A tryptophan was the only aromatic residue in this site, which also held acidic loops, hydrophobic strands and a tail ending in two glycines. The target was an Erythrobacteraceae protein annotated as Integron, possibly a single domain of it, and the binder was an antibody Fv. Nothing here was measured: structures and binding effects alike were computational predictions.

The target: MLASVWALALMAGPTTEAVPGNVPMVGRDGPEADACGGIGRVSGLYSPTGEAFLSVREEHDEYARETDRLPQGTLVWLCDAVEEWQGIVYASGEFQELGDCRVSSPVAVPEPYSGPCKSGWVLARNLQLVGG

The starting antibody: VH: EVQLQESGPSLVKPSQTLSLTCSVTGDSVTSRYVSWIRKFPGNKLEYMGYITSNWLINYHPSLKSRISITRDTSKNQYYLQLNSVTTEDTATYYCARAHGLYWGQGTSVTVSS VL: DIVLTQSPATLSVTPGDSVSLSCRASQSVVNFLHWYQQKSHESPRLLIKYATTLLSGIPSRFSGSGSGTDFTLSINSVETEDFGMYFCQQRLHMPMTFGGGTKLEIK

Numbering runs sequentially along each chain, not by an antibody scheme. I'll call antibody residues heavy or light; all others belong to the target.

Round one combined heavy S31E, S53L and L56I with light F32V. The serines had grazed D29 and A81, the leucine met A124, and the phenylalanine covered I39, L75 and L98. The variant scored level with the start, which remained the current lead. Valine reached only I39, while isoleucine kept A124.

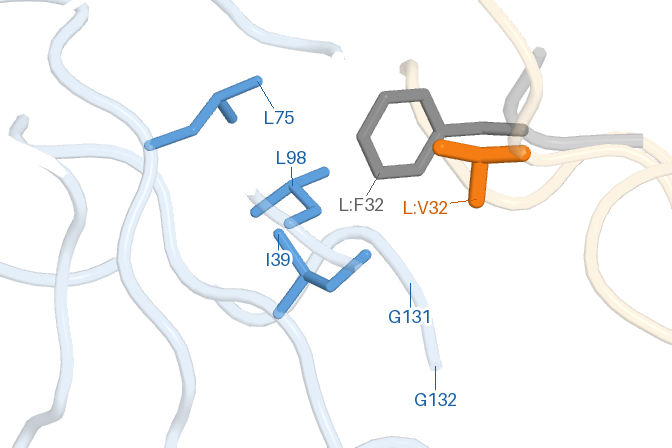
Light F32V near I39, L75 and L98, with the old side chain gray, the new orange and the target blue. These views use one predicted model apiece and draw its polar contacts as dashes; only those that persist from model to model count as bonds in the text.

Round two brought heavy N54Y and W55Y with light R91L and M94A. The asparagine had hydrogen-bonded to Q86, the tryptophan lacked a steady partner, the arginine gripped G131 and G132, and the methionine touched Q128. This set was expected to help and became the current lead. Heavy Y54 now met A81, and light L91 rested on G132. Smaller light-chain residues may have suited the tail, though no replacement was isolated.

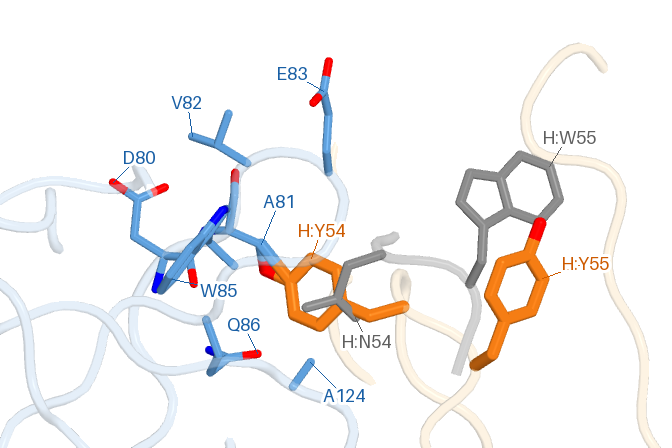
Heavy N54Y and W55Y near A81, E83 and Q86.

Round three tried heavy Y50F and Y102W, at contacts with L129 and E32, plus light K49G and Y50R, where lysine paired with D34 and tyrosine lay against W77 and S104. Predicted binding hardly changed, so the lead stayed. The pose shifted and light R50 took over the D34 salt bridge, perhaps compensating for the lysine.

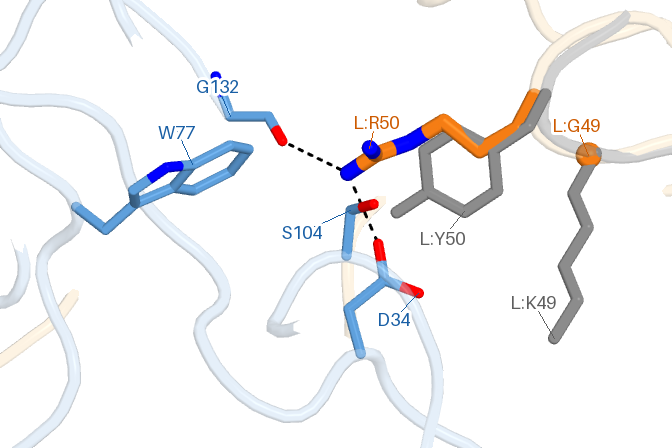
Light Y50R and K49G near D34 and W77, with the old binder overlaid on the new pose.

Round four revisited those positions with light K49T and Y50L, adding heavy R32N and T52Y. The arginine had paired with D29 and D80; the threonine brushed L129. The variant scored far below the lead. No reliable pose emerged, so lost charge pairing was only a possible explanation.

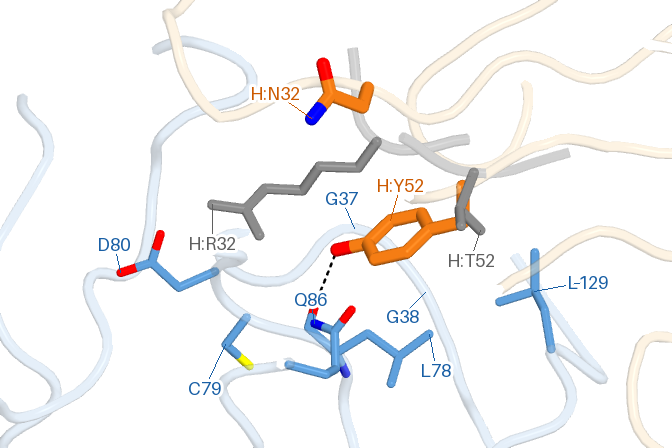
Heavy R32N and T52Y near L78, D80 and L129.

Round five made one replacement, heavy H99K, in CDR-H3. Histidine had hydrogen-bonded to the G37 backbone and leaned on G37 and G132. Lysine was predicted to boost binding greatly and was carried forward. It still touched both glycines, but now formed a salt bridge with D34 and a hydrogen bond to the C36 backbone. A long, positive side chain probably suited this acidic loop.

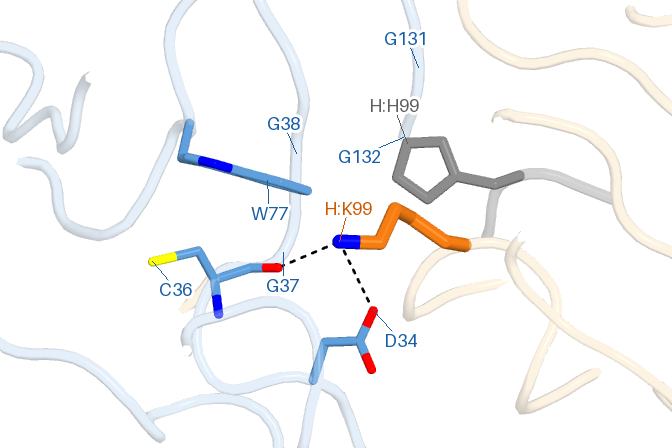
Heavy H99K among D34, C36, G37 and G132.

Round six exchanged that lysine through heavy K99N, alongside heavy Y54D and light L91R and M96F. The tyrosine had touched E83, the leucine skimmed I39 and the tail, and the methionine lay on G131 and G132. The result was roughly a tie, and the lead stood. Asparagine lost D34 but bonded to the G37 backbone; hydrogen bonds from light R91 to G132 may have offset the loss.

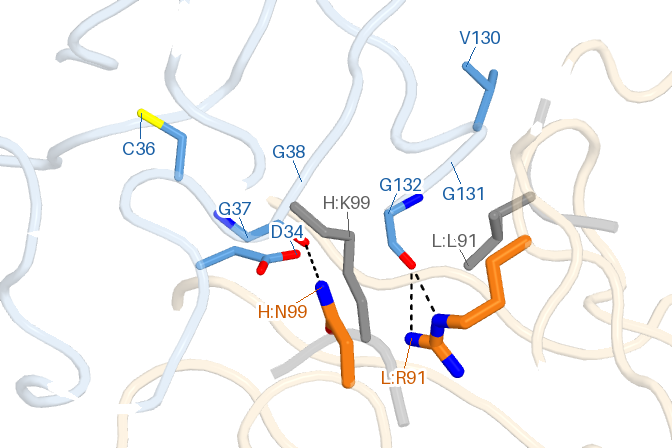
Heavy K99N and light L91R near D34, G37 and G132.

Round seven paired heavy K99S with light L91R, adding heavy Y55R, where tyrosine covered E83 and E84, and light L92F, where leucine met L75. These were predicted to destabilize the complex severely. Serine bonded to backbone but missed D34, and heavy R55 found no lasting partner despite the nearby acids. Both losses may have contributed.

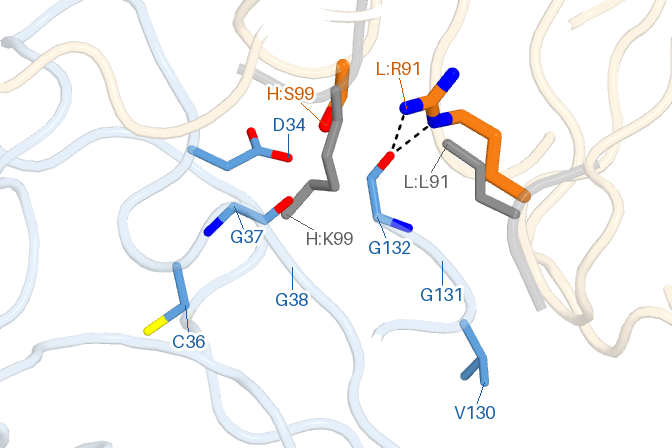
Heavy K99S and light L91R near D34, G37 and G132.

Round eight joined heavy V29I to light F32I, L92F and A94G. The valine had grazed R28, the phenylalanine spanned I39, W77 and L98, the leucine met L75, and the alanine met V130. By the score, this was far inferior. Light I32 retained only L98 and glycine scarcely reached V130, suggesting poorer hydrophobic packing.

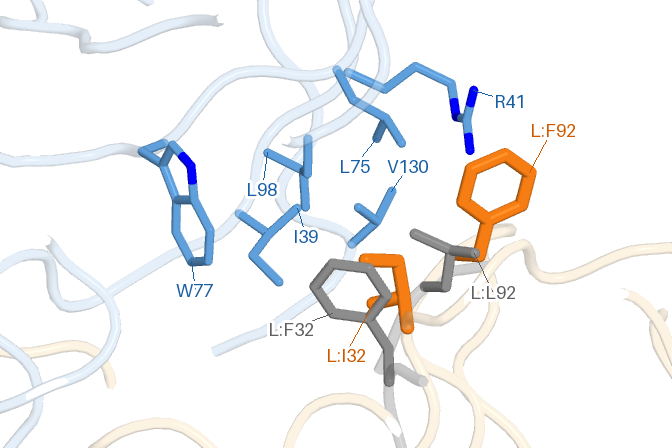
Light L92F and F32I near I39, L75, W77 and L98.

Round nine tested light Y50T alone, in CDR-L2. Tyrosine had hydrogen-bonded to D34 while lying against W77 and S104. The replacement was expected to hurt badly, and the antibody could not be placed with confidence. Threonine was probably too short to do either job.

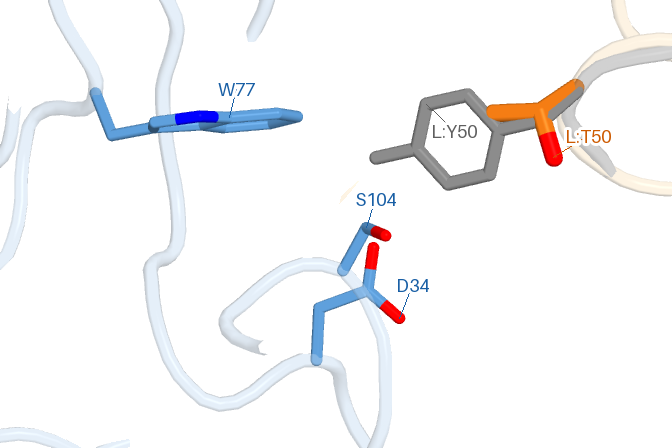
Light Y50T, overlaid on the earlier pose, near D34, W77 and S104.

Round ten introduced heavy V34L, T52L and S53T with light L91N. The valine had no steady contact, the threonine touched L129, the serine brushed A81 and Q86, and the leucine skimmed the tail. The variant scored above the current lead and succeeded it. Heavy L52 reached both L78 and L129, and light N91 hydrogen-bonded to the G132 backbone. Either the leucine cluster or the polar bond could have explained the gain.

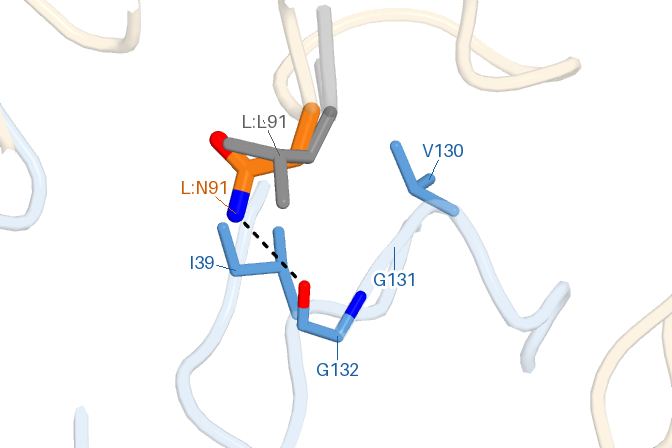
Light L91N near I39, V130, G131 and G132.

Round eleven made heavy Y33N, Y55E and L101Y with light A94M. Their predecessors had touched, respectively, G132, the E83/E84/A124 patch, E32 and V130. The set was predicted to diminish binding sharply. Methionine gained tail contacts, but heavy N33 traded G132 for D29, and heavy E55 kept only A124, plausibly repelled by the target's glutamates.

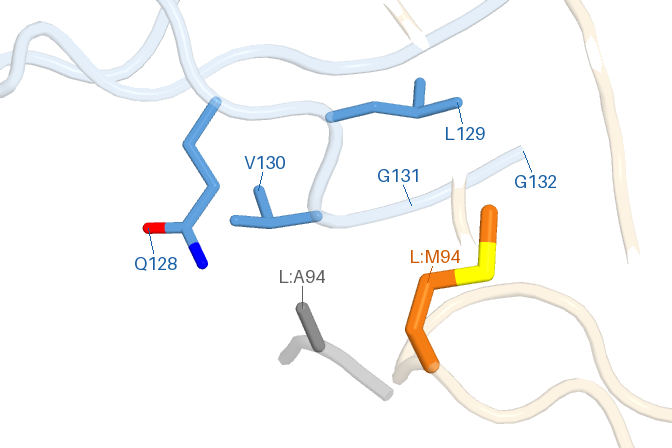
Light A94M beside L129, V130 and G131.

Round twelve isolated light L92F, in CDR-L3, where leucine rested on L75. It scored below the lead. Phenylalanine still met L75, while heavy Y50 lost G131. The ring may have nudged the neighboring tail, though the contacts explained little.

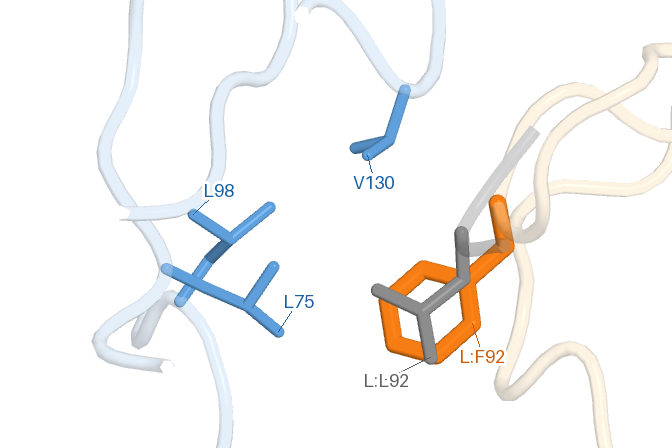
Light L92F near L75, L98 and V130.

Round thirteen restored starting residues through heavy L52T and Y55W and light N91R and A94M. The outgoing residues had contacted L78 and L129, the E83 patch, G132 and V130. The variant was far inferior by the score. Threonine lost L78 and tryptophan only grazed E83; added light-chain contacts with the tail apparently did not compensate.

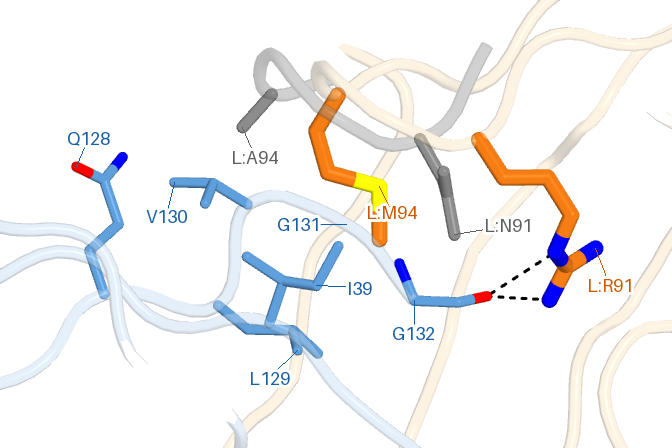
Light A94M and N91R along L129, V130, G131 and G132.

Round fourteen combined heavy Y55I and L56I with light Y50S and N91A. The heavy pair had covered the E83 patch, Q86, L127 and L129; the light pair engaged D34, W77, S104 and G132. Together these were expected to hurt greatly. Serine made no stable contact, echoing the trouble with threonine there, although the isoleucines' loss of E83 and L127 may also have mattered.

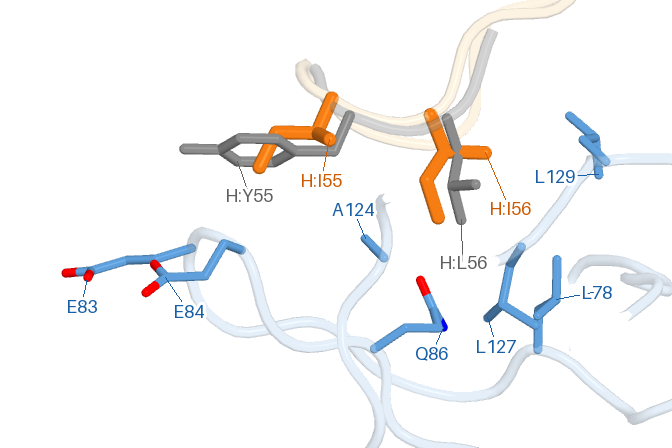
Heavy L56I and Y55I near E83, E84, Q86 and L127.

Round fifteen tried heavy Y50W and Y55F with light Y50F and H93S. Heavy Y50 had hydrogen-bonded to the V130 backbone and light Y50 to D34, while heavy Y55 covered the E83 patch and the histidine brushed R41 and V130. The set was predicted to diminish binding. The new rings still touched the target, but those hydrogen bonds vanished and light F50 lost W77, suggesting that the hydroxyls mattered.

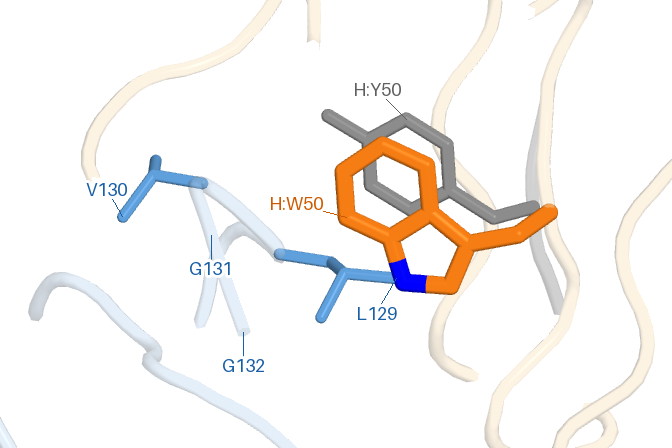
Heavy Y50W beside L129, V130 and G131.

Round sixteen brought heavy Y55R, K99S and L101I with light A94M, at contacts with the E83 patch, D34, E32 and V130. It scored far below the lead. Arginine kept only E84, serine missed D34, isoleucine moved to A33, and methionine added L129. Heavy Y50 also lost V130, so the bulkier methionine may have displaced it.

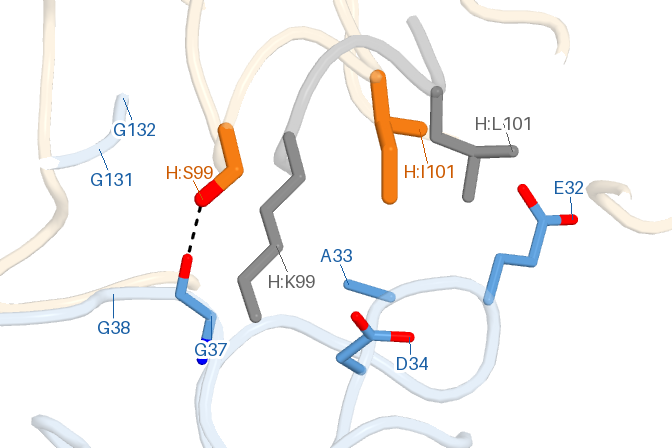
Heavy K99S and L101I near E32, A33, D34 and G37.

The best design overall came from round ten and scored far above the start. It carried heavy V34L, T52L, S53T, N54Y, W55Y and H99K, with light R91N and M94A.

Its sequence: VH: EVQLQESGPSLVKPSQTLSLTCSVTGDSVTSRYLSWIRKFPGNKLEYMGYILTYYLINYHPSLKSRISITRDTSKNQYYLQLNSVTTEDTATYYCARAKGLYWGQGTSVTVSS VL: DIVLTQSPATLSVTPGDSVSLSCRASQSVVNFLHWYQQKSHESPRLLIKYATTLLSGIPSRFSGSGSGTDFTLSINSVETEDFGMYFCQQNLHAPMTFGGGTKLEIK

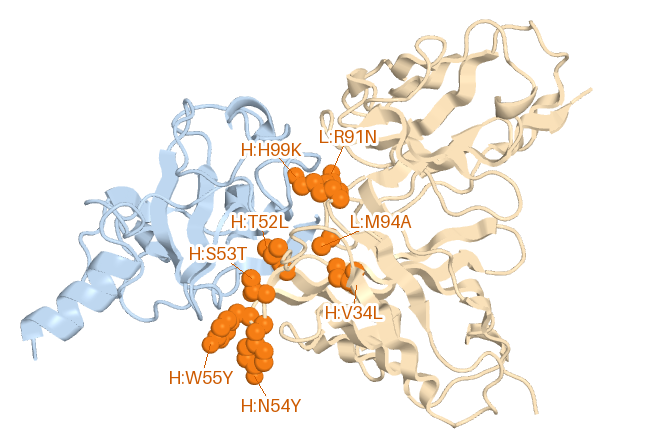
The final complex, with the target pale blue, the antibody pale orange and side chains differing from the start as orange spheres.

So what did this target want? The predictions favored lysine at heavy 99, reaching D34, and tyrosine at light 50, spanning D34, W77 and S104. Single replacements supported both, although heavy N99 and light R50 were each tolerated amid other changes. Leucine was likewise preferred to phenylalanine at light 92, against L75.

Less certainly, because they changed in groups, the predictions favored leucine at heavy 52 against L78 and L129, tyrosine at heavy 55 over E83 and E84, and, around the tail, hydrogen bonds from heavy Y50 and light N91 beside a small light A94. They argued against short side chains at light 50, serine at heavy 99, charge at heavy 55 and methionine at light 94, even where a replacement added contacts.